# An antibody Fv against the helix-and-loop surface of a Dysosmobacter DNA-binding protein

Target, DNA-binding protein from Dysosmobacter (possibly one domain of it): MSESRYYRDNLADILEFTEGRHLLSLEDVRRFTGIKKYSTLKNRFPFNGSKISAATLARSLSEVSK

Starting design, an antibody Fv given as VH and VL: VH: QVQLVQSGAEVKKPGASVKLSCKASGFIFTKYIISWVRQAPGQGLEWMGEINPRLDTTNYAQKFQGRVTITADTSTSTAYMELSSLRSEDTAVYYCARQEFIFLEDEGGTWAVLFDSWGQGTLVTVSS VL: DIQMTQSPSSLSASVGDKVTITCHASQGISNKLAWYQQKPGKAPKPLIYAADILESGVPSRFSGGGSGADYTLTISSLQPEDFATYYCQQYYGDSFTFGQGTKVEIK

A model of the two together, with the target as the first chain:
């Protein structure tokens, strides 16, 4: 599978920000993205409950907004 | 060495707009949020808004919503703040500042936020 | 927005005095508070984050405390270089807000 170059760059940036944590809280994503409203985050990114993986977040950031 | 260098002083008439710049060096521009904070003469500090240059996401203080636009040019590592419909009470020194995020693992895994580096400030004078 | 109210607005003290500045938030902010020092003609300088953690290079005579909605900055033995205006700032809400400042002057 060809990975998007943006995906690898986004994943690297996320993991640097979290110092290697792969499971992100809502607060992690709030601080990384600058998107502050809880409802906007949950609408824009595919959280599983209150968590999202770094890989899933990187994928969402790399593709057209869904 | 982390550095934020701001554009020079401006004199404007009421109703005009001003666009200020903040050029970053000594750090990876796309990895930090840049805030704009102003200070009227003899007054306190007032946060205006912020931008994440990588994602182009912005947040504005309610007081400035509709009058302020914050942008970034990642190719020149420069943030901009434009304030429209200027009034005499907009006379102030305008600072840009870098937001540092500090993870506090011992605090149950939360983030501290700190403006750790500031530009030199730009005086904008609005007079009739 | 979360309103931040500092007290006092100004104070005069002698070198060696203990100085305490208070900061009241309009709601609880869960220790998401920073303190800044600003000298005339200069940009603010960070002192404390997370209510009580000193920034690197800040002298140990500075300390922070409090919880909930009420916080303090203390200078245990005031030095000549501590002449400045001090600001608290919350980062709990979506917007950041500063207190109005406390000016510390030598008596």
């Amino acid at each position: 599978m060809s990975e998007s170059r943006y995906y690898r760059d986004n994943l690297a940036d996320i993991l640097e920000f979290t110092e290697g944590r792969h499971l992100l809280s809502l607060e992690d994503v709030r601080r990384f993205t600058g998107i502050k409203k809880y409802s906007t985050l949950k609408n824009r990114f595919p959280f599983n409950g209150s968590k999202i993986s770094a890989a899933t977040l990187a994928r969402s950031l790399s593709e057209v907004s869904k | 060495q982390v550095q934020l260098v701001q554009s020079g002083a401006e004199v404007k008439k009421p109703g005009a707009s001003v666009k200020l710049s903040c050029k970053a060096s000594g750090f990876i521009f796309t990895k930090y949020i840049i805030s704009w904070v102003r200070q009227a003469p003899g007054q306190g500090l007032e946060w205006m808004g912020e931008i994440n240059p990588r994602l182009d996401t912005t947040n504005y203080a309610q007081k400035f919503q509709g009058r302020v636009t914050i942008t970034a040019d990642t190719s020149t590592s420069t943030a901009y703040m434009e304030l429209s419909s200027l009034r005499s009470e907009d006379t102030a020194v305008y600072y840009c500042a870098r937001q540092e995020f500090i993870f506090l693992e011992d605090e149950g895994g939360t983030w501290a936020v700190l403006f750790d580096s500031w530009g030199q400030g730009t005086l904008v004078t609005v007079s009739s | 927005d979360i309103q931040m109210t500092q007290s006092p607005s100004s104070l005069s003290a002698s070198v060696g005095d203990k100085v305490t500045i208070t900061c009241h938030a309009s709601q609880g902010i869960s220790n998401k508070l920073a303190w800044y020092q600003q000298k005339p003609g200069k940009a603010p300088k960070p002192l404390i984050y997370a209510a009580d953690i000193l920034e690197s290079g800040v002298p140990s005579r500075f300390s922070g405390g409090g919880s909930g909605a009420d916080y303090t900055l203390t200078i245990s033995s005031l030095q000549p270089e501590d002449f400045a205006t001090y600001y608290c700032q919350q980062y709990y809400g979506d917007s950041f807000t500063f207190g109005q400042g406390t000016k510390v002057e030598i008596k």

The structures and binding effects described here all came from computational models; none was measured in an experiment. The prefixes H: and L: mark the binder's heavy and light chains, target residues are called the target's, and numbering runs sequentially along each chain.

## The site and the starting interface

The site combined helical residues with a loop. The helical part offered acidic residues (Asp13, Glu16, Glu27, Asp28), basic ones (Arg30, Arg31) and greasy ones (Phe17, Phe32, Leu61), along with Asn10 and Thr33. The loop positions were Arg21 and the stretch from Gly34 to Lys37, which included two lysines.

The starting design met this surface mainly with its heavy chain. In CDR-H1, H:Lys31 formed a salt bridge with the target's Glu16. In CDR-H2, H:Glu50 paired with Lys36, H:Arg54 with Asp13, and H:Leu55 packed on Thr33 and Leu61. The side chains of H:Asn52, H:Thr57 and H:Asn59 hydrogen-bonded to the target's backbone between Phe32 and Gly34. In CDR-H3, H:Phe101, H:Phe103 and H:Trp111 supplied aromatic surface. The light chain contributed through CDR-L3, where L:Tyr91 made a backbone hydrogen bond to Arg31 and L:Asp94 formed a salt bridge with Arg30. This was the first baseline.

## CDR-H3 aromatics and their neighbors

The first design carried one swap, H:Trp111Leu, in CDR-H3. It scored far below the baseline. H:Trp111 had packed on the target's Phe17, Glu27 and Arg31 and hydrogen-bonded to Asp28. The model gave no reliable placement for the leucine version, so its contacts could not be read. Leucine is smaller and cannot hydrogen-bond through its side chain, which probably contributed to the loss. The baseline was unchanged.

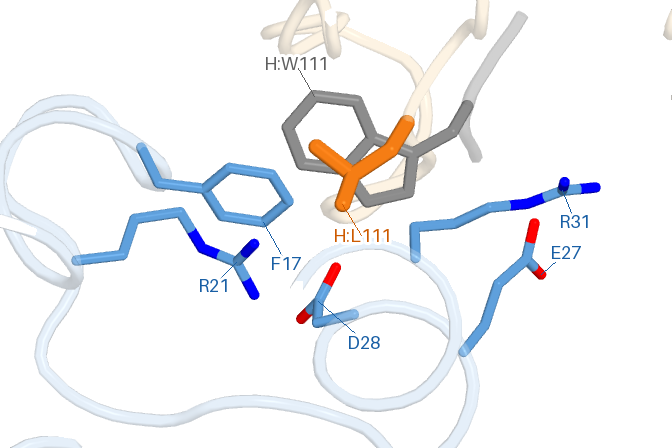
Close-up of H:Trp111Leu, with the old side chain in gray, the new one in orange and the target's Phe17, Arg21, Glu27, Asp28 and Arg31 in blue. These views use one predicted model apiece and draw its polar contacts as dashes; some don't hold up in repeat predictions, and the text doesn't count them.

The next design combined three swaps: H:Lys31Ala in CDR-H1, H:Phe101Ile in CDR-H3 and L:Asp94Glu in CDR-L3. Together they were computed to be strongly unfavorable. In the baseline, H:Lys31 paired with the target's Glu16, H:Phe101 packed on Phe17 and Arg31, and L:Asp94 bridged to Arg30 while also touching Lys36. No dependable pose emerged for the variant. Alanine cannot keep the charge pairing of lysine, which may explain part of the drop, but the three effects could not be separated. None was kept.

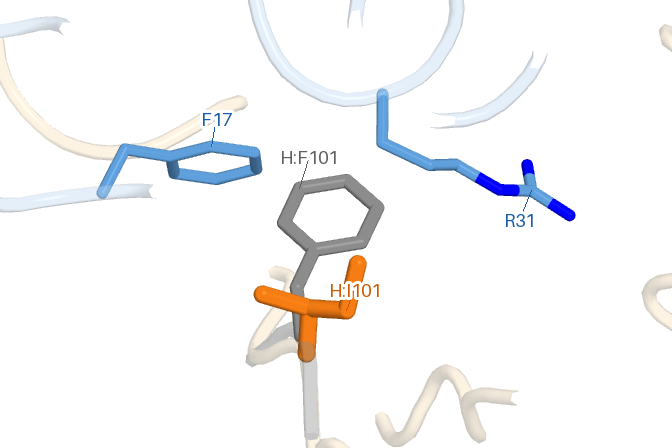
Close-up of H:Phe101Ile laid onto the earlier design's pose, with the target's Phe17 and Arg31.

H:Phe103Tyr, again in CDR-H3, was then tested alone. This swap was predicted to strengthen binding. Phenylalanine had packed on the target's Arg21, and tyrosine did the same, so the listed contacts did not account for the gain. The added hydroxyl may simply have suited a polar, charged neighborhood better. H:Tyr103 was carried into the new baseline.

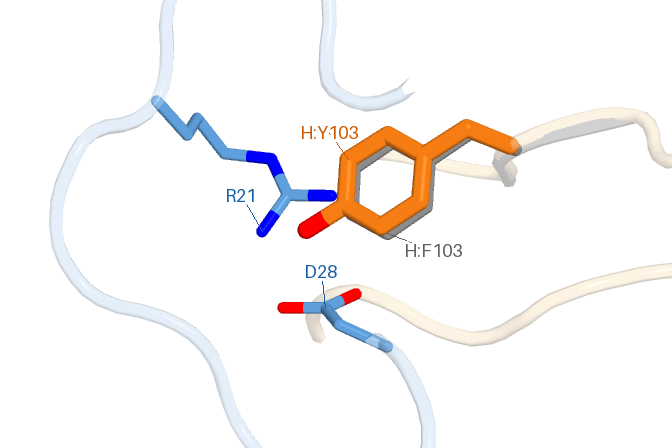
Close-up of H:Phe103Tyr, with the target's Arg21 and Asp28.

## Light-chain positions 93 and 32

L:Gly93Glu changed a CDR-L3 residue beside L:Asp94. The design scored far below the baseline. L:Gly93 had no steady contact with the target at this stage, and the glutamate version could not be placed with confidence. The contacts therefore gave no cause; the bulk of a long side chain where glycine had none is one possibility. Glycine stayed.

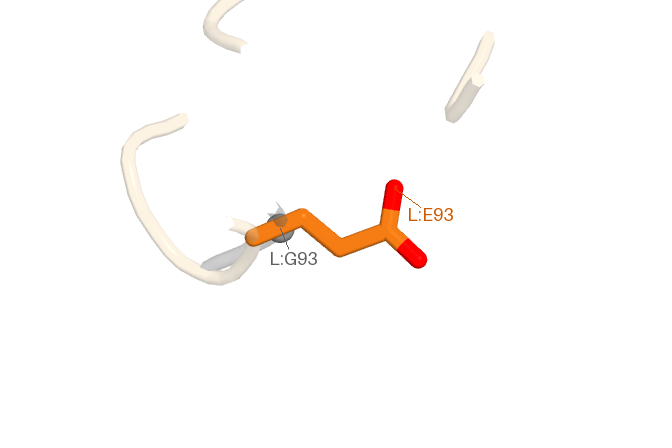
Close-up of L:Gly93Glu laid onto the earlier design's pose, where no target residue is close enough to be drawn.

In CDR-L1, L:Lys32Tyr replaced a flexible, charged side chain with an aromatic one. It was predicted to weaken binding greatly. L:Lys32 had made no steady target contact, and the variant's pose was too uncertain to interpret. Nothing at the interface explained the result, though an effect within the binder itself remained possible. The lysine was retained.

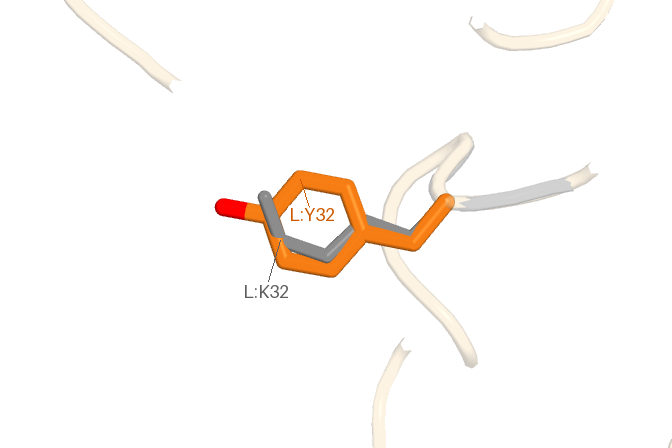
Close-up of L:Lys32Tyr laid onto the earlier design's pose, where no target residue is close enough to be drawn.

## Position H:103, CDR-H1 and CDR-H2

H:Tyr103Glu placed an acid where the baseline's tyrosine packed on the target's Arg21. The swap was computed to be highly unfavorable. An acid near an arginine might look attractive, but the model found no trustworthy pose and so showed no new salt bridge. The target's acidic Glu19 and Asp28 also lie in this region, and repulsion from them may have outweighed any attraction to Arg21. Tyrosine remained.

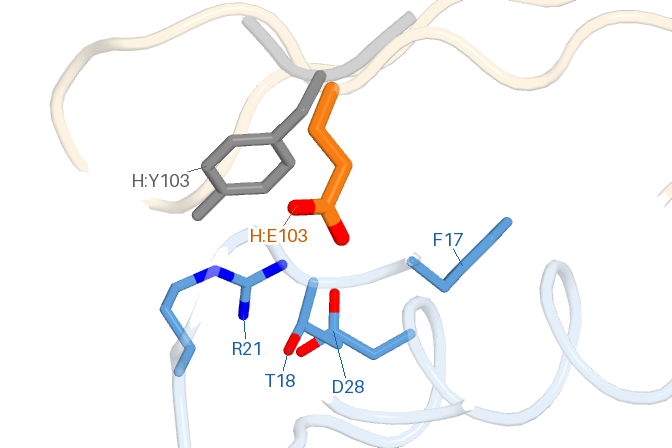
Close-up of H:Tyr103Glu laid onto the earlier design's pose, with the target's Phe17, Thr18, Arg21 and Asp28.

Another design joined H:Thr30Arg in CDR-H1, H:Arg54Lys in CDR-H2 and H:Asp116Gln in CDR-H3. The set scored above the baseline. H:Thr30 had made no steady contact, whereas H:Arg30 formed a salt bridge with the target's Asp13. H:Lys54 kept the salt bridge that H:Arg54 had made with Asp13 and hydrogen-bonded to Asn10. H:Asp116 had no steady contact before or after its change. Elsewhere, H:Val113 came to pack on Arg31, and L:Gly93 gained a backbone hydrogen bond to Arg30. A second positive charge near Asp13 plausibly helped, but the gain belonged to the set, not to any one swap. All three were carried forward.

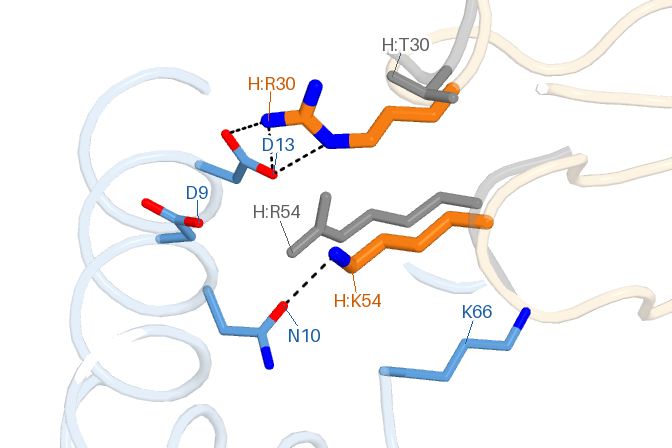
Close-up of H:Arg54Lys and H:Thr30Arg, with the target's Asp9, Asn10, Asp13 and Lys66.

H:Ile33Phe enlarged a greasy CDR-H1 side chain. It was predicted to strengthen binding over the new baseline. Isoleucine had made only marginal contact with the target's Arg31 and Gly34; phenylalanine packed on Phe32 and Gly34. Nearby, H:Lys31 gained packing on Glu16 and H:Lys54 on Asp13 and Phe32, while H:Asn52 lost packing on Thr33 and H:Val113 on Arg31. The larger aromatic surface beside Phe32 probably outweighed those losses. H:Phe33 joined the baseline.

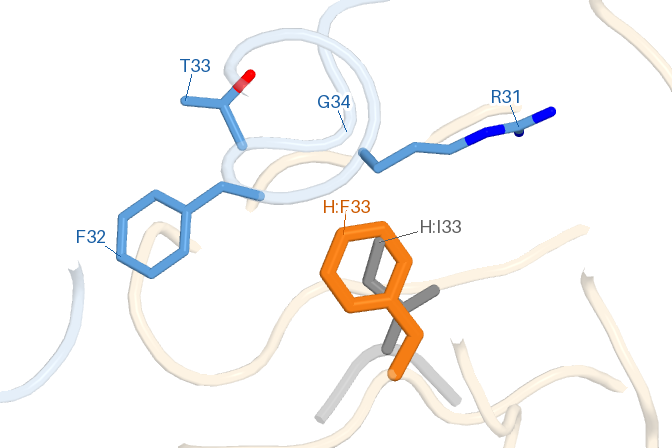
Close-up of H:Ile33Phe, with the target's Arg31, Phe32, Thr33 and Gly34.

H:Tyr103Gln returned to the CDR-H3 residue facing Arg21. It scored about level with the baseline. Tyrosine's packing on Arg21 gave way to hydrogen bonds from the glutamine side chain to the target's Thr18 backbone, Glu19 and Arg21. Neutral polar contacts seemed able to stand in for aromatic packing here. With no clear gain, the baseline kept tyrosine.

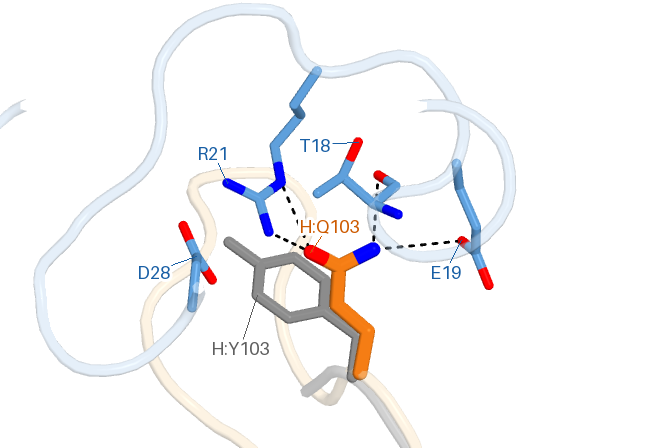
Close-up of H:Tyr103Gln, with the target's Thr18, Glu19, Arg21 and Asp28.

## The acidic patch and the Thr33–Gly34 turn

H:Lys54Thr shortened a CDR-H2 side chain and removed its charge. The swap was computed to be unfavorable. H:Lys54 had bridged to the target's Asp13, hydrogen-bonded to Asn10 and packed on Phe32; H:Thr54 held no steady contact with any of them. Threonine was probably too short, and it lacked the charge to pair with Asp13. Lysine stayed in place.

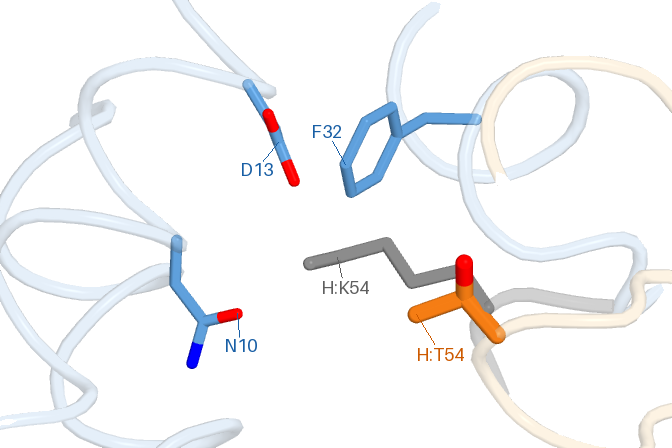
Close-up of H:Lys54Thr, with the target's Asn10, Asp13 and Phe32.

H:Arg30Tyr tested the neighboring CDR-H1 contact to the same aspartate. Its score was about the same as the baseline's. The salt bridge between H:Arg30 and the target's Asp13 was replaced by a hydrogen bond and packing from H:Tyr30. H:Val113 regained packing on Arg31, while H:Thr57 lost packing on Thr33. Tyrosine's polarity and size appeared to compensate for the missing charge. Arginine was kept.

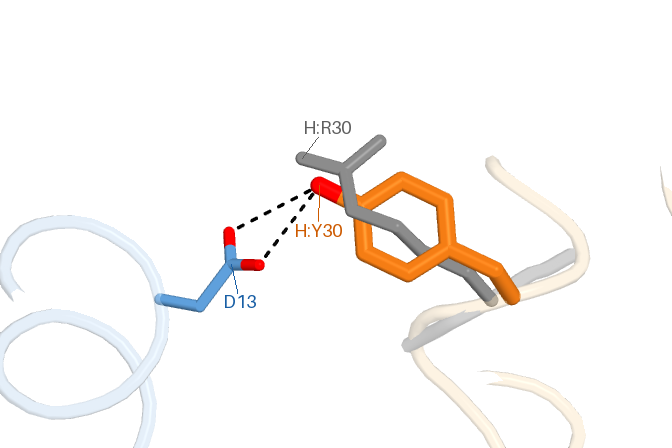
Close-up of H:Arg30Tyr, with the target's Asp13.

A further design brought together H:Phe33Tyr in CDR-H1, H:Asn59Asp in CDR-H2 and H:Phe101Tyr in CDR-H3. The combination scored far below the baseline. H:Tyr33 gained hydrogen bonds to the backbone of the target's Arg31 and Gly34 but gave up packing on Phe32. H:Asp59 still packed on Lys36 but lost asparagine's hydrogen bond to the Gly34 backbone. H:Tyr101 packed on Phe17 and Arg31 as phenylalanine had, and H:Thr57 lost its packing on Thr33, Gly34 and Ile35. The weakened hold on this turn may have mattered, but no single swap could be blamed. All three were dropped.

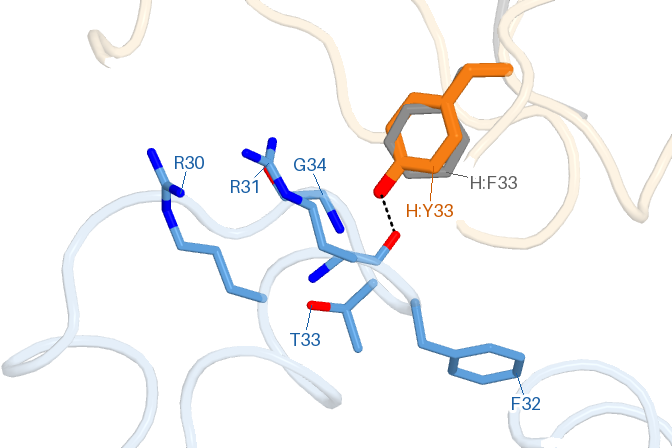
Close-up of H:Phe33Tyr, with the target's Arg30, Arg31, Phe32, Thr33 and Gly34.

H:Leu55Ser altered the CDR-H2 residue that packed on the target's Thr33 and Leu61. It was predicted to weaken binding severely. The model did not settle on a credible pose, so the replacement contacts were unknown. Serine is small and polar, and it probably could not supply the greasy surface that leucine had offered Leu61. The baseline retained leucine.

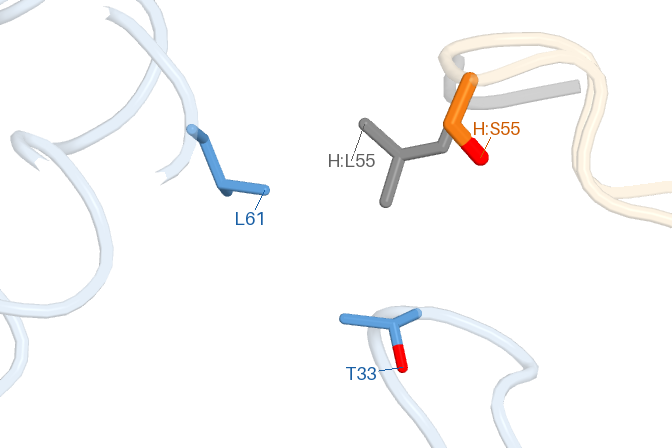
Close-up of H:Leu55Ser laid onto the earlier design's pose, with the target's Thr33 and Leu61.

## CDR-L3 and CDR-H3 on the improved baseline

L:Gly93Asp put a shorter acid than glutamate at this CDR-L3 position. The design scored about level with the baseline. It lost the backbone hydrogen bonds of L:Gly93 to the target's Arg30 and of L:Tyr91 to Arg31, the salt bridge of L:Asp94 with Lys37, and packing of H:Trp111 on Glu27. Those losses did not explain an unchanged score, although a new negative charge near basic residues may have offset them. Glycine remained in the baseline.

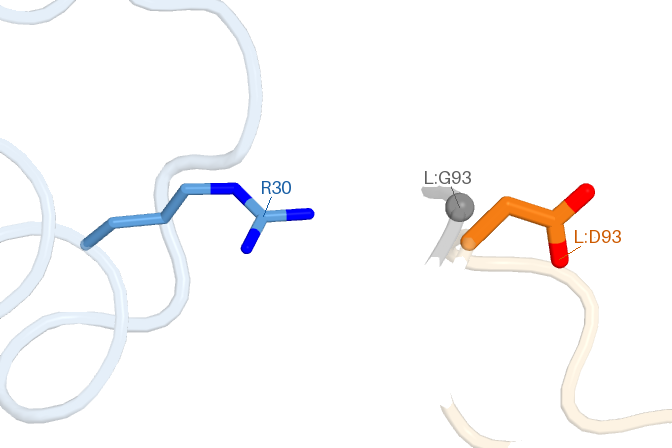
Close-up of L:Gly93Asp, with the target's Arg30.

H:Trp111Leu was tested once more, now beside the accepted swaps. It was again computed to be far less favorable than the baseline. This time the contacts were readable: leucine kept packing on the target's Phe17 and Arg31 but lost tryptophan's contact with Glu27 and its hydrogen bond to Asp28. Leucine's smaller, nonpolar side chain probably could not replace both. Tryptophan was retained.

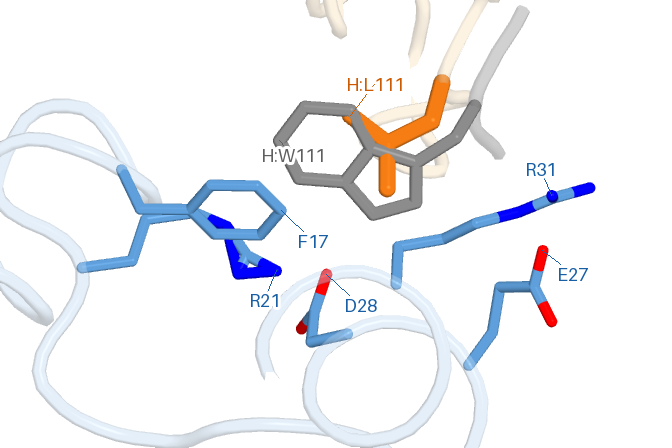
Close-up of H:Trp111Leu, with the target's Phe17, Arg21, Glu27, Asp28 and Arg31.

H:Tyr103Trp placed a larger aromatic ring against Arg21. The result was about the same as the baseline. H:Trp103 kept the packing on the target's Arg21 and added packing on Glu19. The extra contact brought no clear predicted benefit, perhaps because tyrosine already provided enough aromatic surface. The baseline was left unchanged.

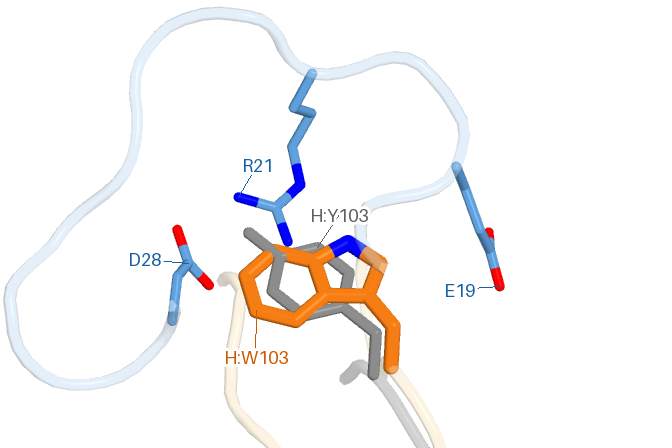
Close-up of H:Tyr103Trp, with the target's Glu19, Arg21 and Asp28.

## The selected design

The best design overall was the baseline established by H:Ile33Phe. It also carried H:Phe103Tyr, H:Thr30Arg, H:Arg54Lys and H:Asp116Gln, and it was predicted to bind far more strongly than the starting design.

Selected design, VH and VL: VH: QVQLVQSGAEVKKPGASVKLSCKASGFIFRKYFISWVRQAPGQGLEWMGEINPKLDTTNYAQKFQGRVTITADTSTSTAYMELSSLRSEDTAVYYCARQEFIYLEDEGGTWAVLFQSWGQGTLVTVSS VL: DIQMTQSPSSLSASVGDKVTITCHASQGISNKLAWYQQKPGKAPKPLIYAADILESGVPSRFSGGGSGADYTLTISSLQPEDFATYYCQQYYGDSFTFGQGTKVEIK

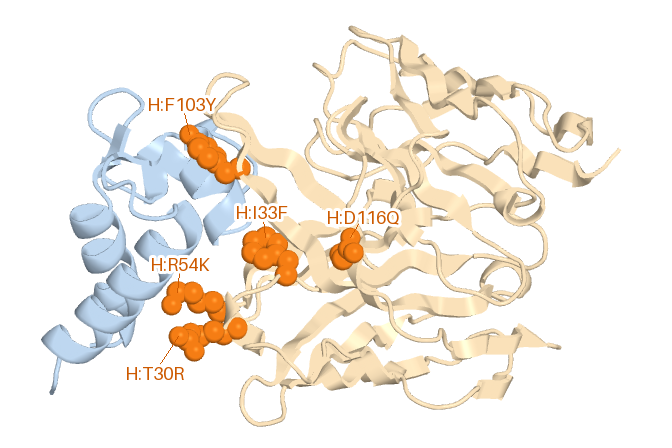
The whole final complex, with the target in pale blue, the binder in pale orange and the side chains that differ from the start as orange spheres.

## What this target wants from a binder

The predictions favored a heavy chain that combined aromatic and greasy packing with well-placed positive charge. The clearest requirement was tryptophan at H:111, which reached the target's Phe17, Glu27, Asp28 and Arg31; leucine fared far worse on both baselines. Leucine at H:55 was the other strong anchor, facing Thr33 and Leu61, and small, polar serine was to be avoided there. At H:33, phenylalanine beside Phe32 was preferred to isoleucine, while tyrosine was tried only in a losing combination and remained unresolved.

Near the target's Asp13, the models favored a long, basic side chain at H:54. Lysine was accepted as part of a set, and threonine was worse. At H:30, arginine and tyrosine performed alike, so contact with Asp13 seemed to matter more than a formal charge.

H:103, facing Arg21, was more permissive. Tyrosine improved on phenylalanine, and glutamine and tryptophan matched tyrosine, but glutamate was strongly disfavored. The advice there was a neutral side chain that can pack or hydrogen-bond, not an acid chosen merely to pair with arginine.

In the light chain, L:Lys32 was better left alone than changed to tyrosine. At L:93, glycine was the safe choice: glutamate was far worse on an earlier baseline, while aspartate was tolerated on a later one. Because the baselines differed, the two acids could not be compared directly.

H:Lys31, H:Asn59, H:Phe101 and L:Asp94 were changed only within losing groups, so their contacts were reasons for caution, not proof of individual importance. H:Glu50, H:Asn52, H:Thr57 and L:Tyr91 also made contacts in the selected model but were never varied, and keeping them was the conservative course.